Target, coenzyme PQQ synthesis protein D (PqqD) from Pseudonocardiaceae: MRVRASDISARTIGDETIVLSLSTSKYFTITGVGTRLFELLAEDRSLDDLVGAITSEYEIDADTARRDIEAFLGRLRDAELLH

Starting binder, an antibody Fv: VH: EVQLVESGGGLVQPGGSLRLSCAASGFTISNYFMNWVRQAPGKGLEWVGEIEDKAYSGTTHYAESVKGRFTISRDDSKNSLYLQMNSLKTEDTAVYYCARLHHPVLIEFREPDPEEPWGQGTTVTVSS VL: DIVMTQTPLSLSVTPGQPASISCKSSQSLLLSTSFSSLNWVLQKPGQSPQRLIYEASNRASGVPDRFSGSGSGTDFTLKISRVEAEDVGVYYCMQSYSLITFGQGTKLEIK

In silico complex, binder last:
């Protein structure tokens, strides 16, 4: 899984990442550890890679991280932002 | 335009059952956390429960006062939210609102300034 | 459950004068260094509730800028810089940090 390299524009301001889909012209706000996940998804990552990274960098239990990361990936997919 | 319309309220005896409906328009209900909130006559707002969106498999949570008696469900094909109320008590008498209310999660991904609409309410009276 | 305590429970204000409502939570509502999961909701007479403020200080769309929210953690304030007749109703603070709970409400009247 990876964020699309084309037809998006993203900018991180503080703890928020604002994403524009150039193909749909929609804006999205990513906050919390989602900014970090969006950075990691510049490269191909598995769900286990993402959970591992977040649990190693933050004091978050693996079940909570997995639950919220899966939901995040679903939202990215629905917004046509994933490969 | 986003809208929520509740229905199914009425008069019911203690120990009875009633099902409330909430029809959503202008948005896909399964993409949002949905809530029931009630207001007893002359009283303040009381949260009843929630159903989380499809990304969280529609997980439900309830206020302690209704846990085990009330069940929230969603029908995506009808874009509708439901509240099944069983073992009703006189203290359940209230106007019931459905509302699109979000509780924060670890990773937020949303359009800027998401709306939190409320319906107009439906009245439930539990009386002998 | 997180208990929300509003002060005052009733407020009578001369038109054009400011109003201030306090809300205190039984535990911190901080989600990050800058965000608290605290909302203000207004219920006008005969109407359903409507959102005024989210994340402690952000005005909802269409809310006049005479409304402002402030505070962080456990102590929050809603201010109306110049009260107008259309501002009458009951104001609730609402936490969404965990299972949603409301304050008792503050009834605002014009005197």
């Amino acid at each position: 899984m990876r964020v699309r390299a084309s037809d998006i524009s993203a900018r991180t301001i503080g703890d928020e990442t604002i994403v524009l889909s150039l193909s749909t012209s929609k804006y999205f706000t990513i906050t919390g550890v989602g900014t970090r996940l969006f950075e990691l998804l510049a490269e191909d990552r598995s769900l286990d890679d993402l959970v591992g990274a977040i649990t190693s960098e933050y004091e978050i239990d693996a079940d909570t991280a997995r639950r919220d990361i899966e939901a995040f990936l679903g939202r990215l997919r629905d917004a046509e932002l994933l490969h | 335009e986003v809208q929520l319309v509740e229905s199914g309220g009425g008069l019911v005896q203690p120990g009875g059952s009633l099902r409330l409906s909430c029809a959503a328009s202008g948005f896909t209900i399964s993409n949002y956390f949905m809530n029931w909130v009630r207001q007893a006559p002359g009283k303040g707002l009381e949260w009843v429960g929630e159903i989380e969106d499809k990304a969280y498999s529609g997980t439900t949570h309830y206020a302690e006062s209704v846990k085990g008696r009330f069940t929230i469900s969603r029908d995506d094909s009808k874009n509708s939210l439901y509240l099944q109320m069983n073992s009703l008590k006189t203290e359940d008498t209230a106007v019931y609102y459905c509302a699109r209310l979000h509780h924060p999660v670890l990773i937020e991904f949303r359009e800027p300034d998401p709306e939190e609409p409320w319906g107009q309410g439906t009245t439930v009276t539990v009386s002998s | 459950d997180i208990v929300m305590t509003q002060t005052p429970l009733s407020l009578s204000v001369t038109p054009g004068q400011p109003a201030s409502i306090s809300c205190k939570s039984s535990q911190s509502l901080l989600l990050s260094t800058s965000f608290s999961s605290l909302n203000w909701v207004l219920q006008k007479p005969g109407q359903s509730p409507q959102r005024l403020i989210y994340e402690a200080s952000n005005r909802a769309s269409g809310v006049p800028d005479r409304f402002s929210g402030s505070g962080s953690g456990t102590d929050f304030t809603l201010k109306i810089s110049r009260v107008e007749a259309e501002d009458v109703g009951v104001y609730y603070c609402m936490q969404s940090y965990s299972l949603i709970t409301f304050g008792q409400g503050t009834k605002l009247e014009i005197k």

The site spans the target's helices and an adjoining strand. Heavy CDR-H3 pairs its backbone with target Thr29 and Thr31 and covers a hydrophobic surface around Phe72, while heavy CDR-H2 meets target Arg67, Asp68 and Arg75. Numbering is sequential along each chain.

All structures and binding outcomes here are computed predictions, not assay results. Each step changes the best design so far, called the parent.

## Step 1: light Phe35

Q: How does light F35R affect affinity for the target?

A: Predicted affinity decreases, and the parent stays. Light Phe35, in CDR-L1, has no steady target contact, and the arginine variant cannot be placed reliably, so contacts do not explain the loss.

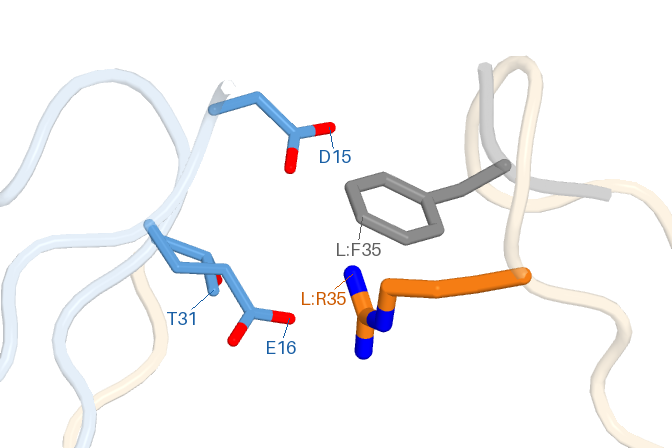
Light F35R, with the old side chain gray, the new one orange, and target Asp15, Glu16 and Thr31 blue. Throughout, dashed lines are the polar contacts of just the one model drawn; the text follows the consensus of the predictions, so the two can differ.

## Step 2: heavy Phe109

Q: Does heavy F109L make the binder stickier?

A: No, it is predicted to be less sticky and is dropped. In CDR-H3, heavy Phe109 lies against a largely hydrophobic patch including target Phe28, Ile30, Phe72 and Leu76. The smaller leucine may fill it less well in this arrangement, though the variant's pose is uncertain.

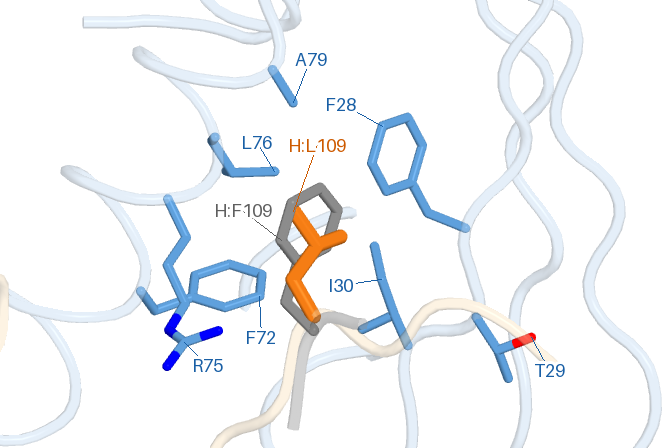
Heavy F109L with target Phe28, Ile30, Phe72 and Leu76.

## Step 3: heavy Glu108

Q: True or false: heavy E108D costs the binder some binding.

A: True, much of the predicted binding is lost, so the parent stays. Heavy Glu108 makes a backbone hydrogen bond with target Thr31. Aspartate keeps the charge on a shorter side chain, yet yields no dependable pose. A backbone contact alone does not explain this.

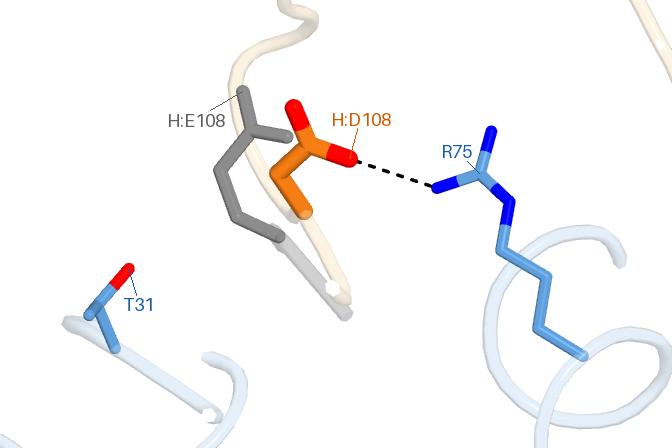
Heavy E108D with target Thr31 and Arg75.

## Step 4: heavy Asp53 and Tyr56

Q: Is heavy D53S + Y56Q an improvement over the parent?

A: No, it is a large predicted setback and is dropped. In CDR-H2, heavy Asp53 forms a salt bridge with target Arg75, while heavy Tyr56 rests against target Arg67, Asp68 and Ala71 and hydrogen-bonds to Asp68. The variant has no clear pose. Losing the charge, the ring or both could be responsible.

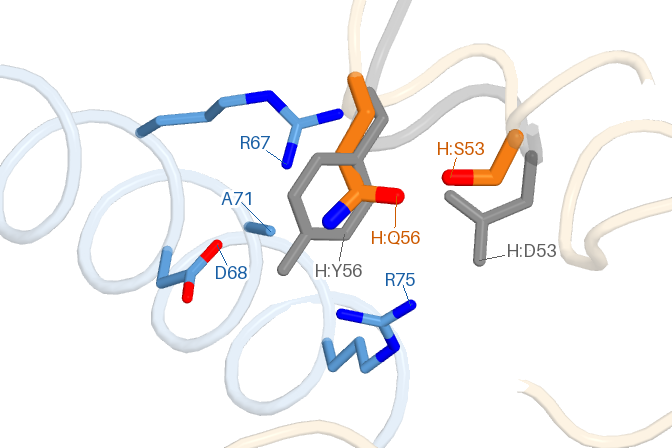
Heavy D53S + Y56Q laid onto the parent's pose, with target Arg67, Asp68, Ala71 and Arg75.

## Step 5: heavy Ile107

Q: With heavy I107Q, would the binder lose grip on the target?

A: Yes, its modelled grip loosens greatly, and isoleucine stays. Heavy Ile107 nestles among target residues including Val33, Leu37, Ile69 and Phe72. No reliable pose emerges for glutamine, whose polar amide is probably costly to bury in such greasy surroundings.

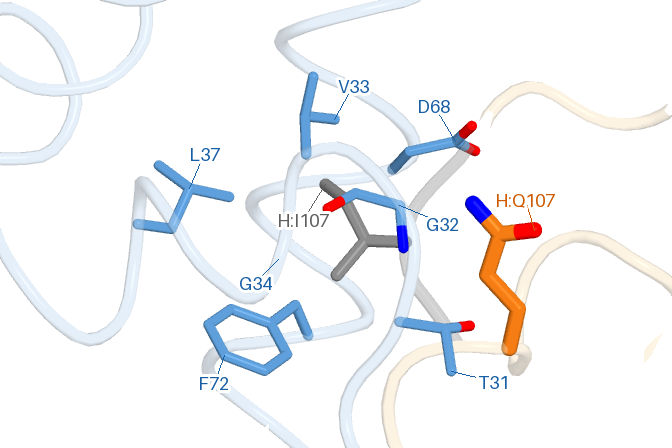
Heavy I107Q laid onto the parent's pose, with target Val33, Gly34, Leu37 and Phe72.

## Step 6: heavy Thr59 and Glu108

Q: Does heavy T59Q + E108Q reduce the binder's hold?

A: Yes, the predicted hold is sharply reduced, and neither change is kept. Heavy Thr59, in CDR-H2, only grazes target Arg67, and heavy Glu108 bonds to target Thr31 through its backbone. One change lengthens a side chain and the other removes a charge, but their effects cannot be separated, and the new contacts are uncertain.

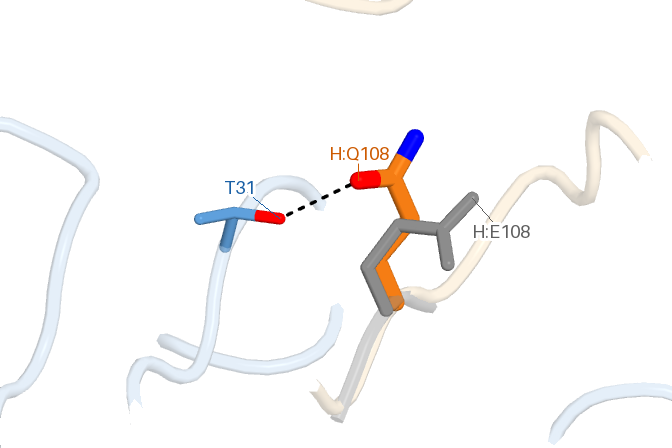
Heavy E108Q with target Thr31.

## Step 7: heavy Phe109

Q: What does heavy F109I do to affinity?

A: Computed affinity falls steeply, so the parent stays. Isoleucine replaces the flat ring lying against target Phe28 and Phe72 with a side chain branched near the backbone, and no convincing pose results. As with leucine, being hydrophobic is apparently not enough here.

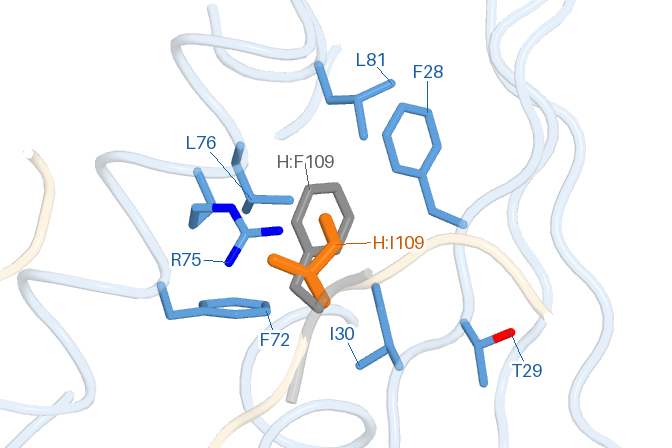
Heavy F109I with target Phe28, Ile30, Phe72 and Leu81.

## Step 8: heavy Glu52

Q: Is the binder stickier with heavy E52W?

A: No, it is modelled as less sticky, and glutamate stays. Heavy Glu52, in CDR-H2, forms a salt bridge with target Arg67. Bulky, neutral tryptophan cannot supply that charge pairing, which may explain the loss, although its placement is unresolved.

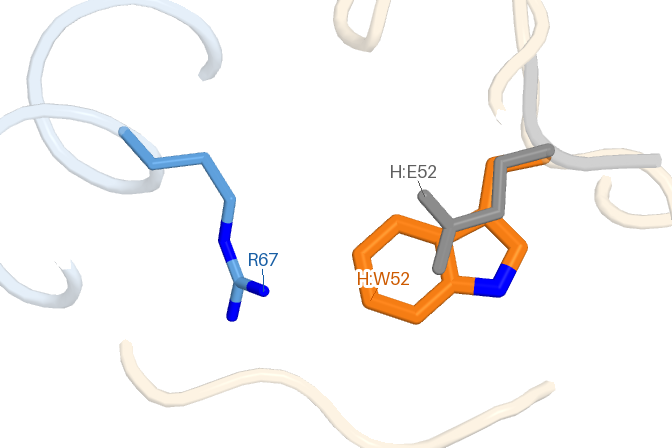
Heavy E52W with target Arg67.

## Step 9: heavy Ala55 and light Phe35

Q: True or false: heavy A55H + light F35R costs some binding.

A: False; predicted binding increases, and this variant becomes the parent. Heavy His55 keeps alanine's contacts with target Ala71 and Arg75, adds Gly74 and hydrogen-bonds to Asp78. Light Arg35 only brushes target Thr31, while heavy Tyr56 and Leu106 lose contacts with target Asp68. Since light F35R alone fares worse in step 1, histidine's longer, polar reach is the likely source of the gain, though the changes may cooperate.

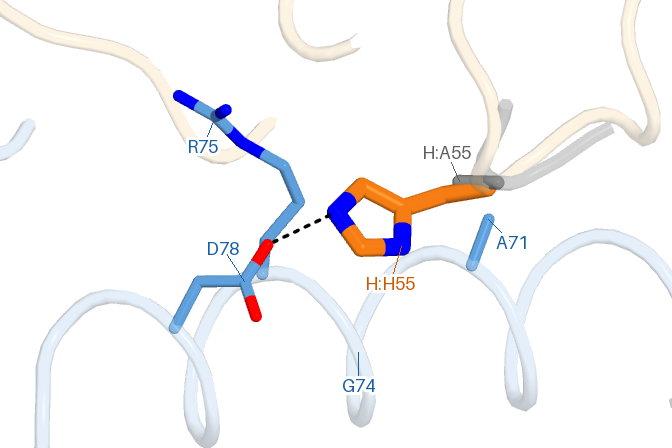
Heavy A55H with target Ala71, Gly74, Arg75 and Asp78.

## Step 10: heavy Arg110

Q: Does heavy R110E improve on the parent?

A: No, predicted binding is worse, and arginine stays. Both residues make the same backbone hydrogen bond from CDR-H3 to target Thr29, so the contacts offer no explanation. Reversing the charge may disturb the loop or its wider electrostatic surroundings.

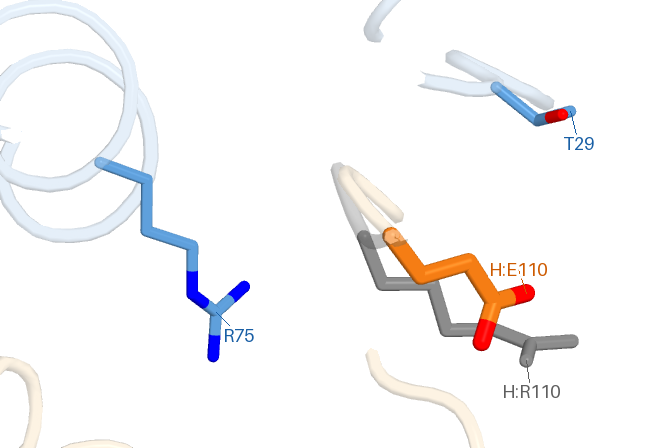
Heavy R110E with target Thr29 and Arg75.

## Step 11: heavy Tyr56

Q: Would the heavy Y56W variant lose grip?

A: Yes, its grip is expected to loosen greatly, so tyrosine stays. Heavy Tyr56 lies against target Arg67 and Ala71 in this parent, whereas the variant cannot be positioned with confidence. Tryptophan's larger ring system may not fit along this helix.

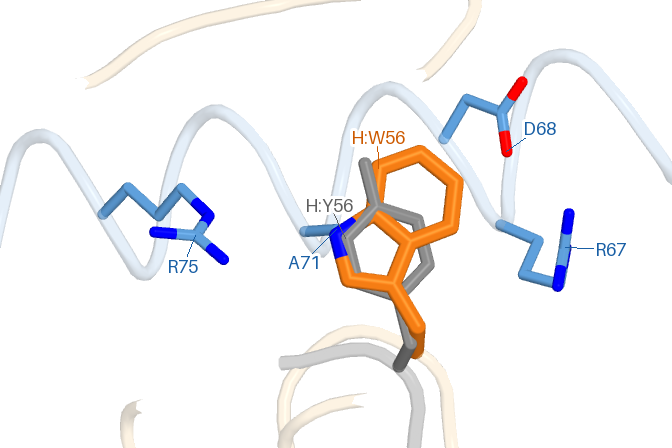
Heavy Y56W with target Arg67, Asp68, Ala71 and Arg75.

## Step 12: heavy Pro112

Q: Does heavy P112S weaken the hold on the target?

A: No, the predicted hold is about the same, and the parent stays. Heavy Pro112, in CDR-H3, touches target Tyr27 and Phe28. Serine keeps the Tyr27 contact and adds hydrogen bonds to that residue's backbone and to target Thr29. These may merely offset the loss of proline's rigidity and its Phe28 contact.

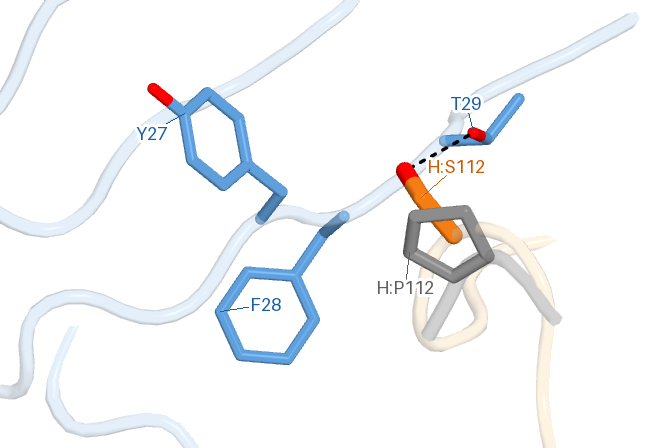
Heavy P112S with target Tyr27, Phe28 and Thr29.

## Step 13: heavy Ile107

Q: What is the effect of heavy I107F on affinity?

A: There is no discernible effect on computed affinity, and the change is not kept. Phenylalanine retains isoleucine's contacts and also reaches target Gly34, Ile54 and Ile60, while heavy Glu108 settles against target Thr31. Together with step 5, this suggests that the pocket needs hydrophobic character more than extra bulk.

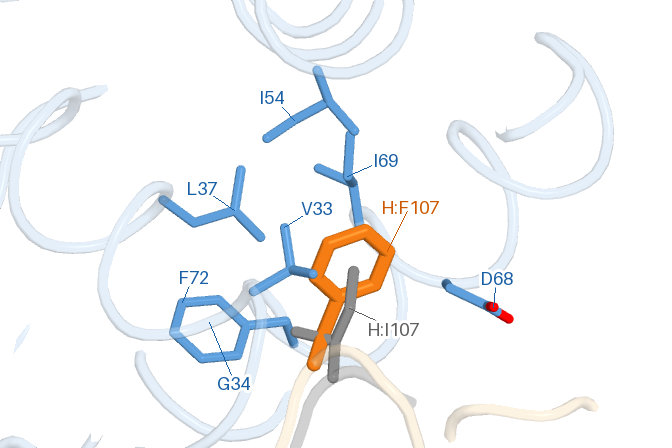
Heavy I107F with target Val33, Leu37, Ile54 and Phe72.

## Step 14: heavy Phe109

Q: Does heavy F109E make the binder stickier?

A: Yes, it is predicted to be far stickier and becomes the parent. The pose shifts: heavy Glu109 lies against target Lys26 and Phe28, leaving most of phenylalanine's hydrophobic patch. Heavy Leu106 now pairs its backbone with target Thr31, gaining contact at Val33 and losing Ile60. Heavy Ile107 leaves target Val33 and Leu37, and heavy Val105 meets target Arg75.

The loop appears to slide two residues along the target strand. Unlike leucine or isoleucine, tried on an earlier parent, glutamate may favor this move because its charge suits a neighboring lysine better than burial.

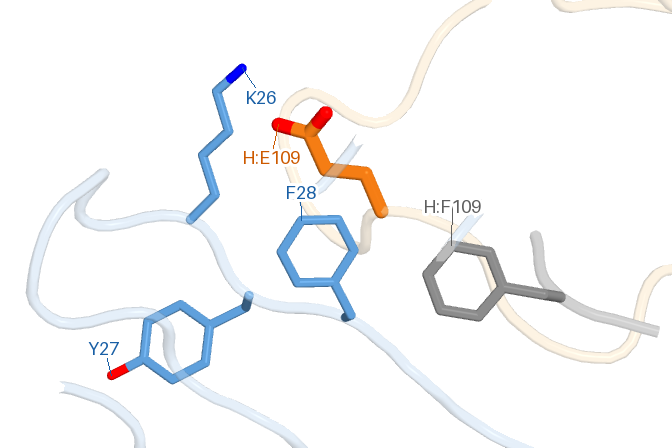
Heavy F109E, with the old binder laid onto the new pose beside target Lys26, Tyr27 and Phe28.

## Step 15: heavy Glu108

Q: True or false: heavy E108Y sacrifices some binding.

A: False; predicted binding is retained at about the same level, and the parent stays. Heavy Glu108 now pairs its backbone with target Thr29. Tyrosine keeps that bond and leans on the same residue, while heavy Val105 gains a backbone hydrogen bond to target Thr31. The contrast with steps 3 and 6 may reflect the shifted pose.

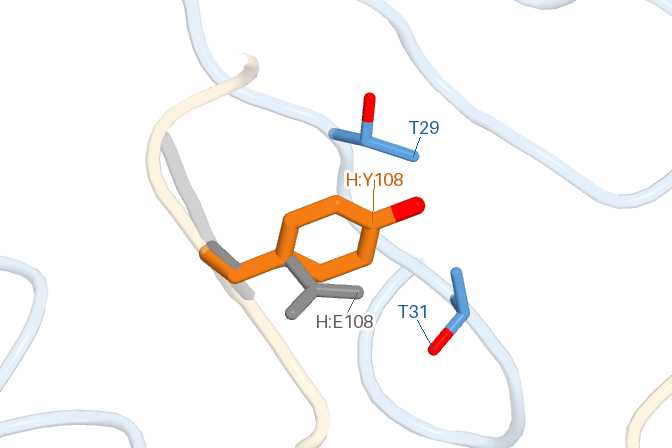
Heavy E108Y with target Thr29 and Thr31.

## Step 16: light Leu31

Q: Is light L31F an improvement over the parent?

A: Yes, it is a predicted improvement and is carried forward. Light Leu31, in CDR-L1, has no lasting target contact, and phenylalanine only skims target Thr31. Elsewhere, light Thr33 gains a hydrogen bond to target Asp15, the heavy Val105 backbone gains one to target Thr31, and heavy Tyr56 regains contact with target Asp68. The ring may therefore act indirectly, by settling nearby loops.

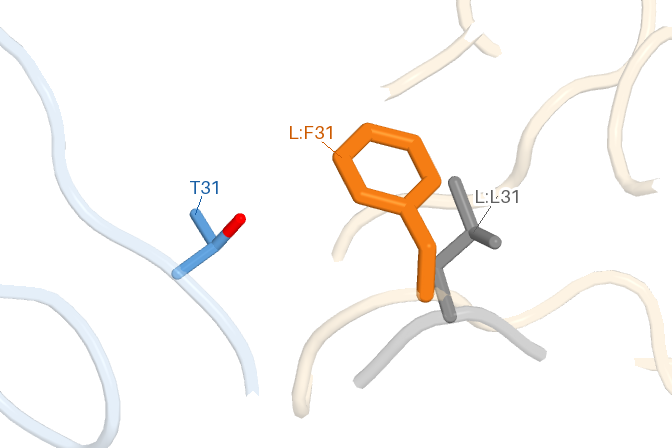
Light L31F, with the old binder laid onto the new pose beside target Thr31.

## Step 17: heavy Val105

Q: With heavy V105K, would the binder lose grip?

A: No, its modelled grip stays about the same, and valine is kept. Both residues touch target Arg75 and bond through their backbone to target Thr31. Lysine brings a like charge close to that arginine, but its flexibility may limit the penalty.

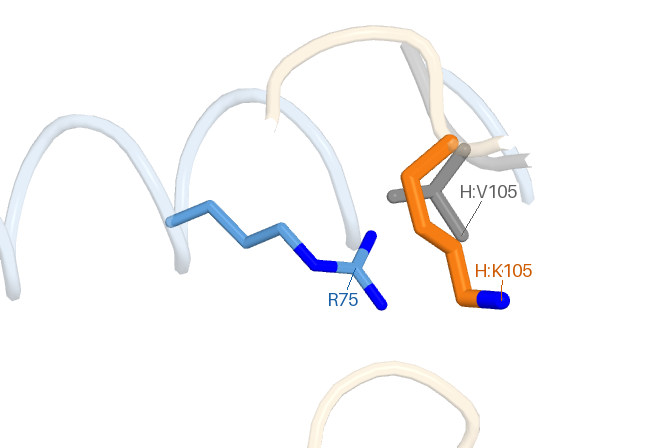
Heavy V105K with target Arg75.

## The resulting design

The best design overall: VH: EVQLVESGGGLVQPGGSLRLSCAASGFTISNYFMNWVRQAPGKGLEWVGEIEDKHYSGTTHYAESVKGRFTISRDDSKNSLYLQMNSLKTEDTAVYYCARLHHPVLIEEREPDPEEPWGQGTTVTVSS VL: DIVMTQTPLSLSVTPGQPASISCKSSQSLLFSTSRSSLNWVLQKPGQSPQRLIYEASNRASGVPDRFSGSGSGTDFTLKISRVEAEDVGVYYCMQSYSLITFGQGTKLEIK

It carries heavy A55H + F109E and light L31F + F35R, and is predicted to bind far better than the start, with a confidently modelled interface.

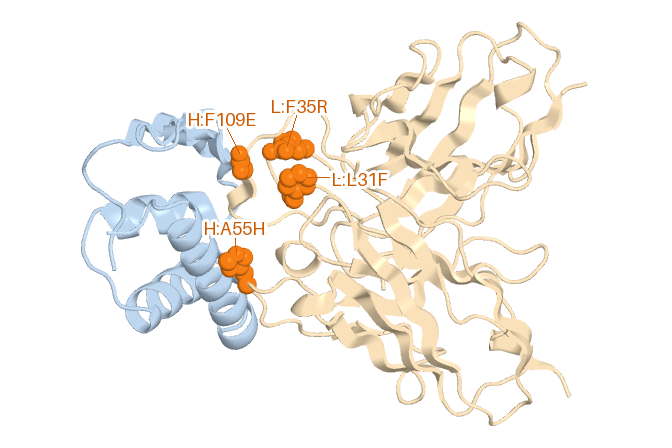
The final complex, with the target pale blue, the binder pale orange and side chains that differ from the start as orange spheres.

## What this target wants

The predictions favor a CDR-H3 that runs along the target strand, with heavy Leu106, Glu108 and Arg110 pairing backbones with target Thr31, Thr29 and Tyr27, respectively. Hydrophobic side chains cover the surface around target Phe72: heavy Leu106 beside target Val33, and heavy Ile107 beside target Phe28 and Ile30. Glutamate is favored at heavy 109, near target Lys26, and arginine over glutamate at heavy 110.

Along the helix, they favor complementary charges, with heavy Glu52, Asp53 and Lys54 facing target Arg67, Arg75 and Asp78, plus a hydrogen-bonding histidine at heavy 55 and tyrosine at heavy 56. In CDR-L1, phenylalanine is preferred at light 31, and polar light Ser32, Thr33 and Arg35 meet target Asp15 and Glu16, although that arginine is never shown to help alone.

The predictions argue against stripping the CDR-H2 acids or placing tryptophan at heavy 52 or 56. In the starting pose, they also disfavor glutamine at heavy 107, aspartate at heavy 108, and leucine or isoleucine at heavy 109. Extra contacts alone need not improve predicted binding, and each position's needs should be reassessed whenever the loop shifts.